# Tuning a minibinder against an acyl carrier protein

The target is an acyl carrier protein from unclassified Sorangiineae.

Target sequence: METSLSRASLSAQSVRSWLIGKFAAALEVEPDRIQADEPIVSYGLDSMVTVEIAGELEQVLEMRLPPTLVWDYPTIEAIAEHLATMRR

Starting binder: DEARRLLRTAFYAARFLVDLIDAVDDDDIRNKLRRILDILEELIDAFAELIADDDDDDDDAEEEIAELREEFDEALEILREFIREWRARNQ

Here is the predicted structure of the unmutated complex.
Amino acid sequence: METSLSRASLSAQSVRSWLIGKFAAALEVEPDRIQADEPIVSYGLDSMVTVEIAGELEQVLEMRLPPTLVWDYPTIEAIAEHLATMRR
Amino acid sequence: DEARRLLRTAFYAARFLVDLIDAVDDDDIRNKLRRILDILEELIDAFAELIADDDDDDDDAEEEIAELREEFDEALEILREFIREWRARNQ
């Protein structure tokens, strides 16, 4: 149904697409309003939402991820690139 | 449904704090982290209580979930600011 993100499909592109969908849903906007190179804080999301999304990533990718993930990698692109390098 | 999401997120954050408190060797930092963890544990108990009672379908439950969510967000903002300051200092 939605973008299929898993440990096996992990790539910068699949993470980027998944996060755009999650942030768009959280903000109740169309996905094309979400820019992967924009600081996530500029969207005004609550810290609870950003921590929740990091936890969902942890479960979907079956990796240990810290709740500080979005604070450490403050754009969707930064998160996607970081996670893609961790696959190894 | 909302309470279950918040409970999962609170456990996720609490697990991180437990690990961090165990790794920290500065008593002031550890005590501040423990105070945040105490808040999260109270929220976890409250969310679990709402989940056990969610068959009641009333407006009071929705209002309480919204209030607890705001408290949870405030606790996470305290954690965010603390982590930012701590890392700027020497980590």

All structures and binding changes here come from computational prediction, not from the lab.

## Contacts from helices 1 and 3

Problem: In trial 1, what does p.Leu76Val do to the starting binder, our first reference?

Solution: Predicted binding is greatly reduced. Leu76, on binder helix 3, rests against target Ser47, Met48 and Val51. With valine, the complex cannot be modelled reliably; the shorter side chain probably fails to fill this patch.

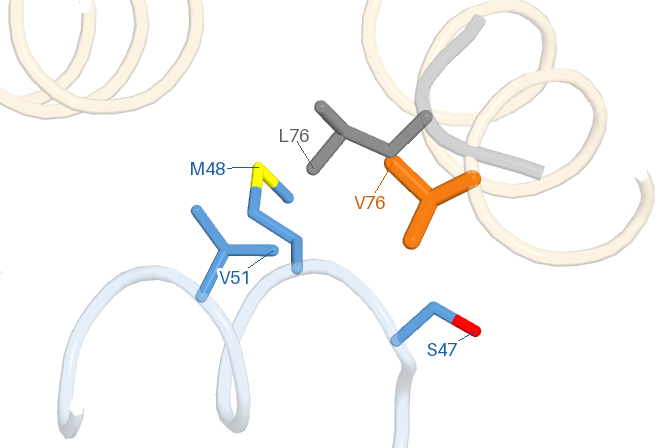
p.Leu76Val beside target Ser47, Met48 and Val51, with the old side chain gray, the new one orange and target residues blue. Here and below, any dashes link polar atoms that lie close in one sampled model; some don't hold up in repeat predictions, and the text doesn't count them.

Problem: Would you expect p.Arg5Ala, p.Asp73Leu and p.Ile83Ser to help in trial 2?

Solution: No, they should severely hinder engagement. On helix 1, Ala5 gives up the salt bridge to target Glu52. On helix 3, Leu73 loses the hydrogen bonds to the backbone of target Ser47 and Met48. Ser83 gains a hydrogen bond to target Asp72, apparently too little compensation.

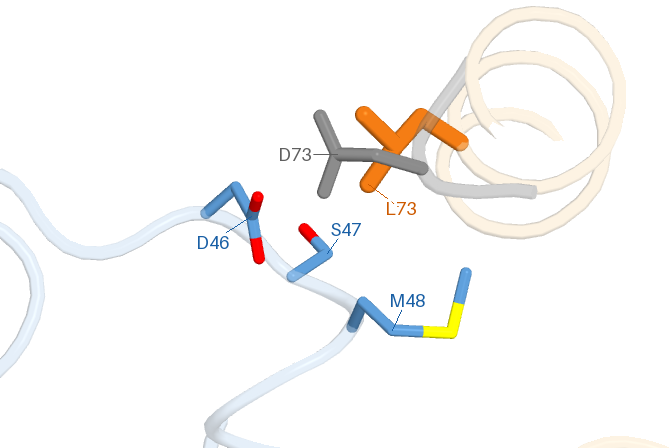
p.Asp73Leu beside target Asp46, Ser47 and Met48.

Problem: Trial 3 pairs p.Arg5Tyr with p.Arg87Ala: good idea or bad?

Solution: Bad idea; predicted binding plummets. These arginines form salt bridges at opposite ends of the interface, Arg5 with target Glu52 and Arg87 with target Asp72. Neither replacement is charged, which may explain why no convincing complex emerges.

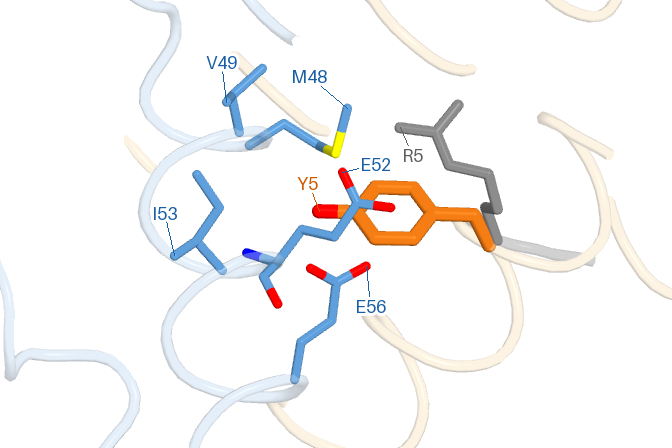
p.Arg5Tyr, overlaid on the reference pose, near target Met48 and Glu52.

## Charged positions and their neighbours

Problem: For trial 4, summarise the consequence of p.Arg15Lys with p.Asp73Tyr.

Solution: Much weaker predicted binding, with an uncertain pose. Lysine keeps the charge that helix 1's Arg15 offers target Glu58, but has less reach. Tyrosine may be too bulky where Asp73 meets the target backbone. Either could be responsible.

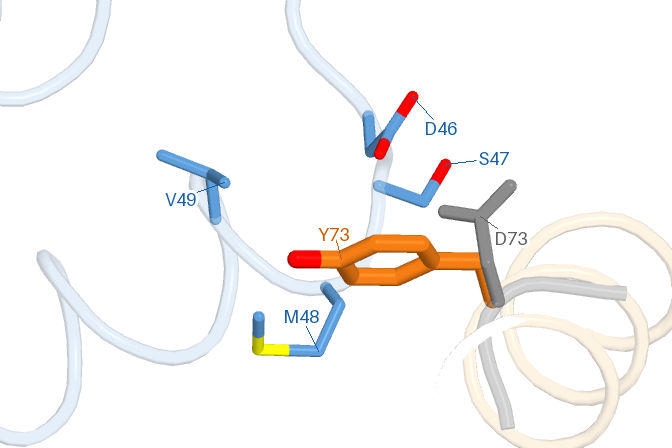
p.Asp73Tyr, overlaid on the reference pose, near target Asp46, Ser47 and Met48.

Problem: Should p.Leu6Arg and p.Arg87Lys help in trial 5?

Solution: No, they are expected to hinder engagement badly, and the docking becomes unreliable. Binder Leu6 lies against target Met48, a greasy partner ill suited to a charge. Lys87 could in principle still pair with target Asp72, but its effect is not isolated.

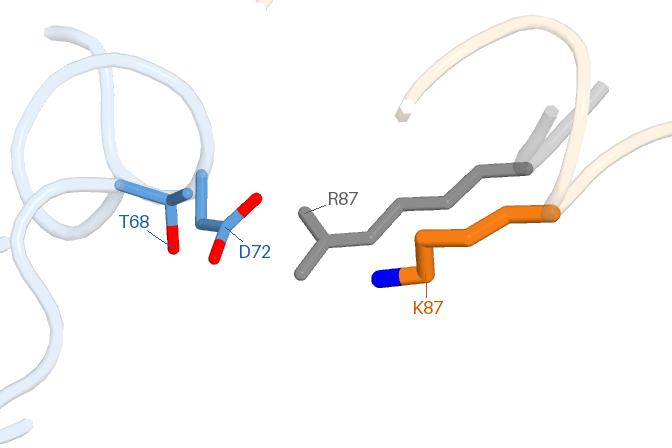
p.Arg87Lys, overlaid on the reference pose, near target Thr68 and Asp72.

Problem: Trial 6 combines p.Asp19Trp, p.Arg80Asn and p.Ile83Thr: good move or bad?

Solution: Bad move; computed binding drops steeply, leaving no trustworthy pose. Tryptophan cannot replace the salt bridge from Asp19, on helix 1, to target Arg64. Asparagine probably covers target Trp71 less well than Arg80 does. Ile83 only grazes target Thr68.

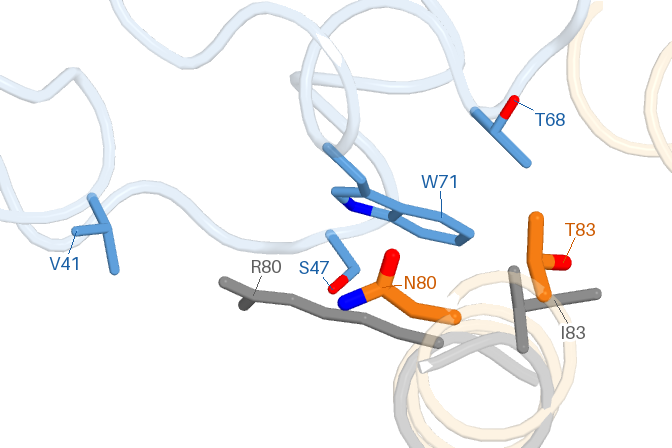
p.Arg80Asn and p.Ile83Thr, overlaid on the reference pose, near target Thr68 and Trp71.

Problem: What follows from p.Arg15Tyr with p.Asp73Arg in trial 7?

Solution: Sharply reduced predicted binding. Arg73 might seem a natural partner for target Asp46, but Tyr15 forfeits the salt bridge to target Glu58. With no dependable model of the complex, neither mutation can be judged separately.

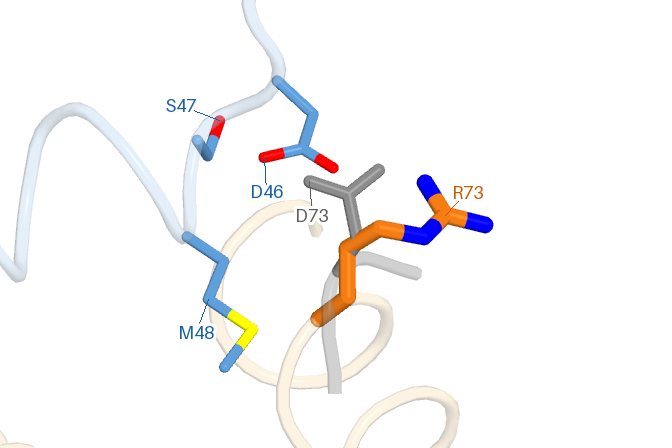
p.Asp73Arg beside target Asp46, Ser47 and Met48.

Problem: Would p.Arg15Tyr alone help, in trial 8?

Solution: No, it should strongly hinder engagement, and the binder's placement is again unresolved. Binder Arg15 sits near the like-charged target Arg64, yet its pairing with target Glu58 seems to outweigh that cost. This mutation could account for trial 7 by itself.

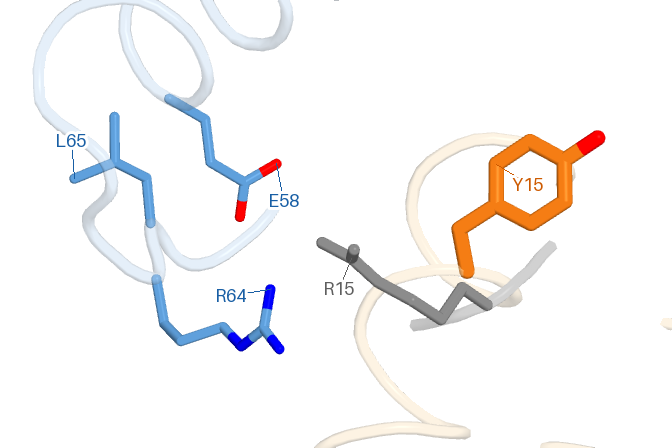
p.Arg15Tyr beside target Glu58, Arg64 and Leu65.

Problem: Trial 9 brings p.Arg5Lys, p.Phe16Asp and p.Ile83Thr: good idea or bad?

Solution: Bad idea; modelled binding collapses and the pose is doubtful. Binder Phe16 covers the target loop at Pro66, Pro67 and Thr68. A carboxylate is a poor match for proline rings, making Asp16 the likeliest culprit, though an unproven one.

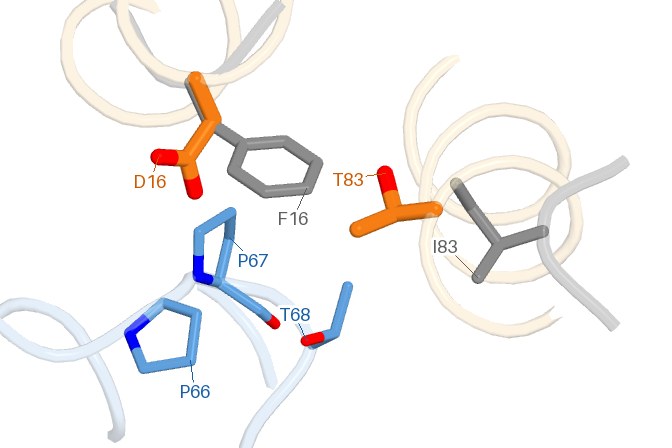
p.Phe16Asp and p.Ile83Thr, overlaid on the reference pose, near target Pro66, Pro67 and Thr68.

Problem: Summarise the effect of p.Asp73Asn in trial 10.

Solution: Enhanced predicted binding. Binder Asp73 holds a negative charge beside target Asp46. Asparagine turns that repulsion into a hydrogen bond while keeping those to the backbone of target Ser47 and Met48. Unlike leucine, tyrosine or arginine, it preserves aspartate's shape, which probably matters here. This variant becomes the reference.

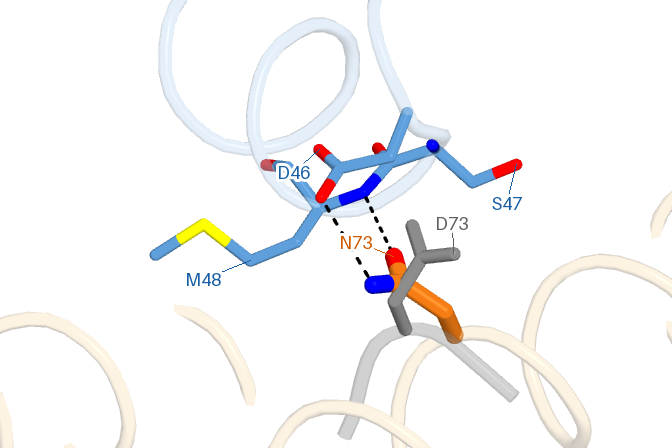
p.Asp73Asn beside target Asp46, Ser47 and Met48.

Problem: Would you expect p.Arg5Gln, p.Ala13Gly and p.Arg87Tyr to help in trial 11?

Solution: No, engagement should suffer heavily, and no credible pose appears. The charges facing target Glu52 and Asp72 vanish again. Binder Ala13 merely brushes target Pro67, but glycine may loosen helix 1.

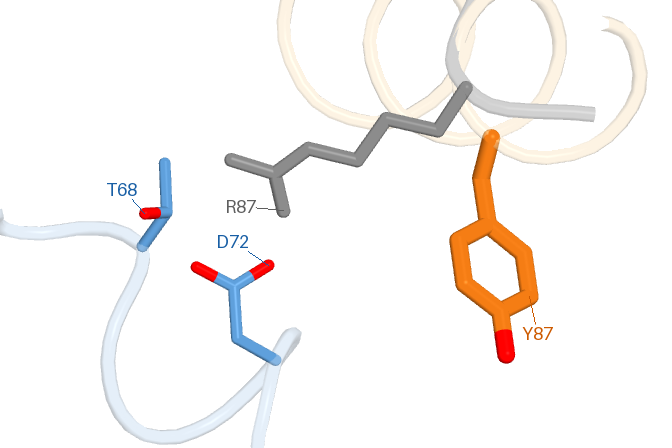
p.Arg87Tyr, overlaid on the reference pose, near target Thr68 and Asp72.

## Around the aromatic side chains

Problem: Trial 12 joins p.Leu6Gln to p.Tyr12Phe: good move or bad?

Solution: Bad move; predicted binding falls steeply, with no settled pose. Glutamine puts a polar group where Leu6 meets target Met48. Phenylalanine lacks the hydroxyl that binder Tyr12 offers the backbone of target Leu65 and Pro66. This trial cannot separate the two.

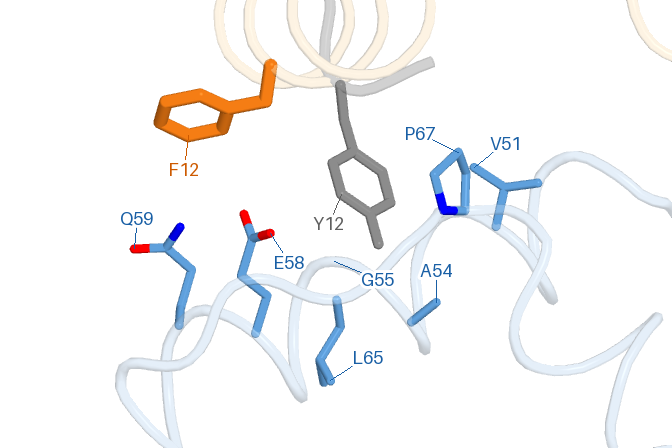
p.Tyr12Phe, overlaid on the reference pose, near target Val51, Leu65 and Pro67.

Problem: What do p.Tyr12Asp and p.Phe16Lys do in trial 13?

Solution: They greatly reduce predicted binding, leaving the arrangement unclear. The two binder rings cover a largely nonpolar target surface that includes Val51, Ala54, Gly55, Pro66 and Pro67. Charged replacements probably shed water there for little return.

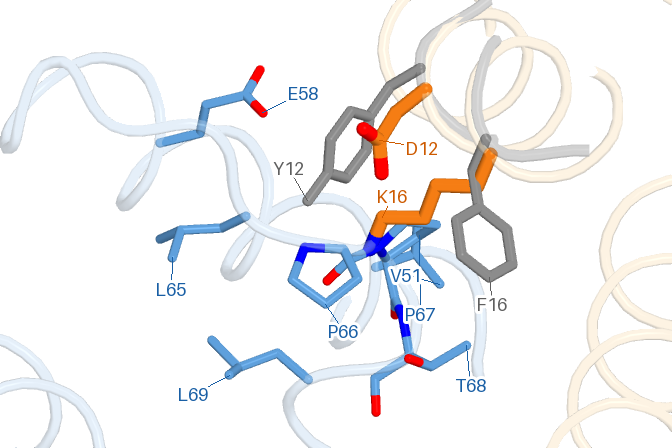
p.Tyr12Asp and p.Phe16Lys, overlaid on the reference pose, near target Val51, Pro66 and Pro67.

Problem: Should p.Asp19Glu and p.Arg80Val help in trial 14?

Solution: Yes, they are predicted to help. Glu19 keeps the salt bridge to target Arg64, while compact, nonpolar Val80 touches target Thr68 as well as Trp71. The gain comes despite some losses, including binder Glu77's hydrogen bond to target Ser47 and binder Phe16's contact with Thr68. Neither mutation earns sole credit, and both join the reference.

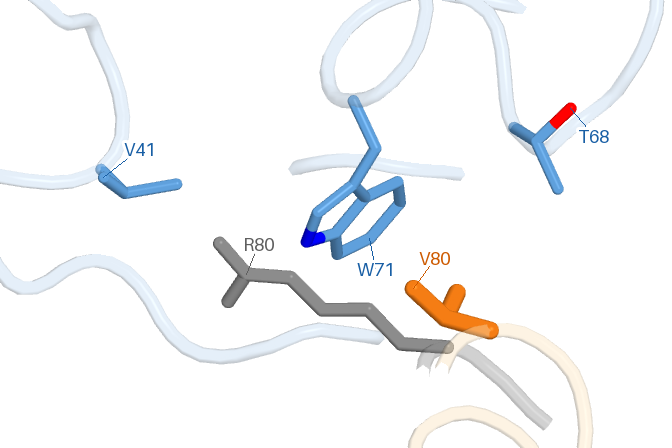
p.Arg80Val beside target Val41, Thr68 and Trp71.

Problem: Trial 15 tests p.Tyr12Phe alone: good idea or bad?

Solution: Neither, really; predicted binding holds steady and the reference stays. The hydrogen bonds to target Leu65 and Pro66 give way to ring contacts with the same residues. The hydroxyl looks dispensable, which casts suspicion on Gln6 in trial 12, although the reference has since changed.

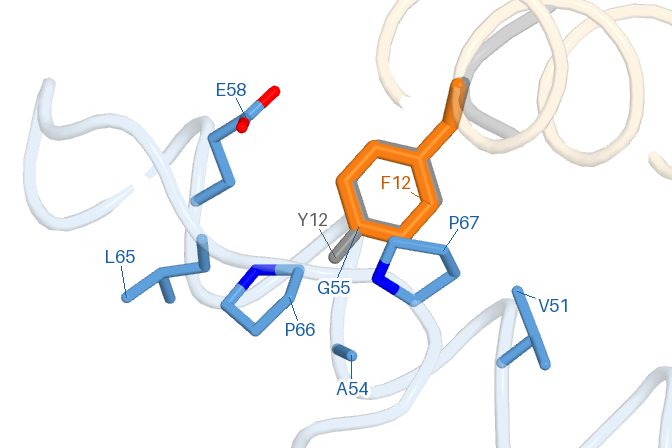
p.Tyr12Phe beside target Val51, Leu65, Pro66 and Pro67.

Problem: For trial 16, summarise the effect of p.Leu6Met, p.Tyr12Phe and p.Leu50Ile.

Solution: Stronger predicted binding, and all three are kept. Met6 stays against target Met48, Phe12 sits as in trial 15, and Ile50, on binder helix 2, has no consistent target contact. Since Phe12 alone is neutral, the gain presumably involves Met6 or Ile50, but the contacts do not explain it.

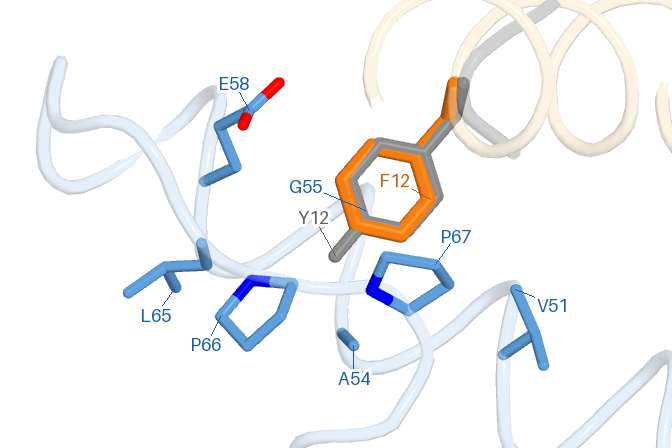
p.Tyr12Phe among target Val51, Ala54, Gly55, Glu58 and Pro67.

## The whole interface

The best design is that of trial 16, carrying p.Leu6Met, p.Tyr12Phe, p.Asp19Glu, p.Leu50Ile, p.Asp73Asn and p.Arg80Val. It is predicted to bind far better than the start, with a confidently modelled interface.

Final binder: DEARRMLRTAFFAARFLVELIDAVDDDDIRNKLRRILDILEELIDAFAEIIADDDDDDDDAEEEIAELREEFNEALEILVEFIREWRARNQ

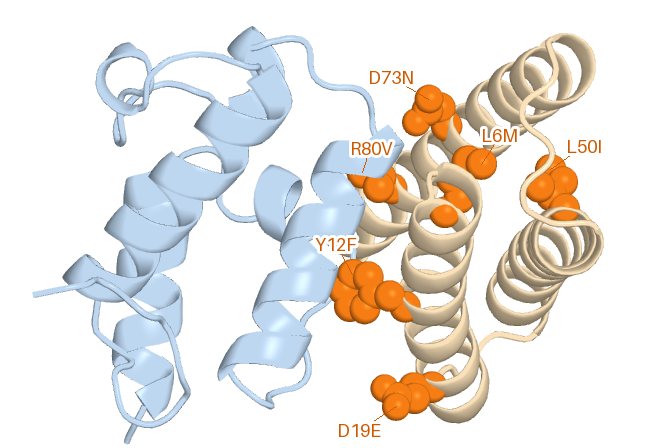
The final complex, with the target pale blue, the binder pale orange and side chains that differ from the start as orange spheres.

The predictions favor a nonpolar core: binder Met6, Phe72 and Leu76 around target Met48, aromatic rings at binder positions 12 and 16 over the target's Val51 and proline loop, and binder Val80 against target Thr68 and Trp71. At binder position 73 they favor asparagine, which bonds to target Asp46 and the neighbouring backbone.

Around the rim, the favored design pairs binder Arg5, Arg69 and Arg87 with target Glu52, Asp46 and Asp72, respectively, and binder Glu19 with target Arg64. Binder Arg15 is worth keeping too, although its salt bridge to target Glu58 is absent from the final model.

The predictions argue against shortening Leu76 or putting tyrosine at position 15. Less directly, since these changes come only in combinations, they discourage polar or charged residues at binder position 6, charges at 12 and 16, bulk at 73, and stripping the rim of its salt bridges.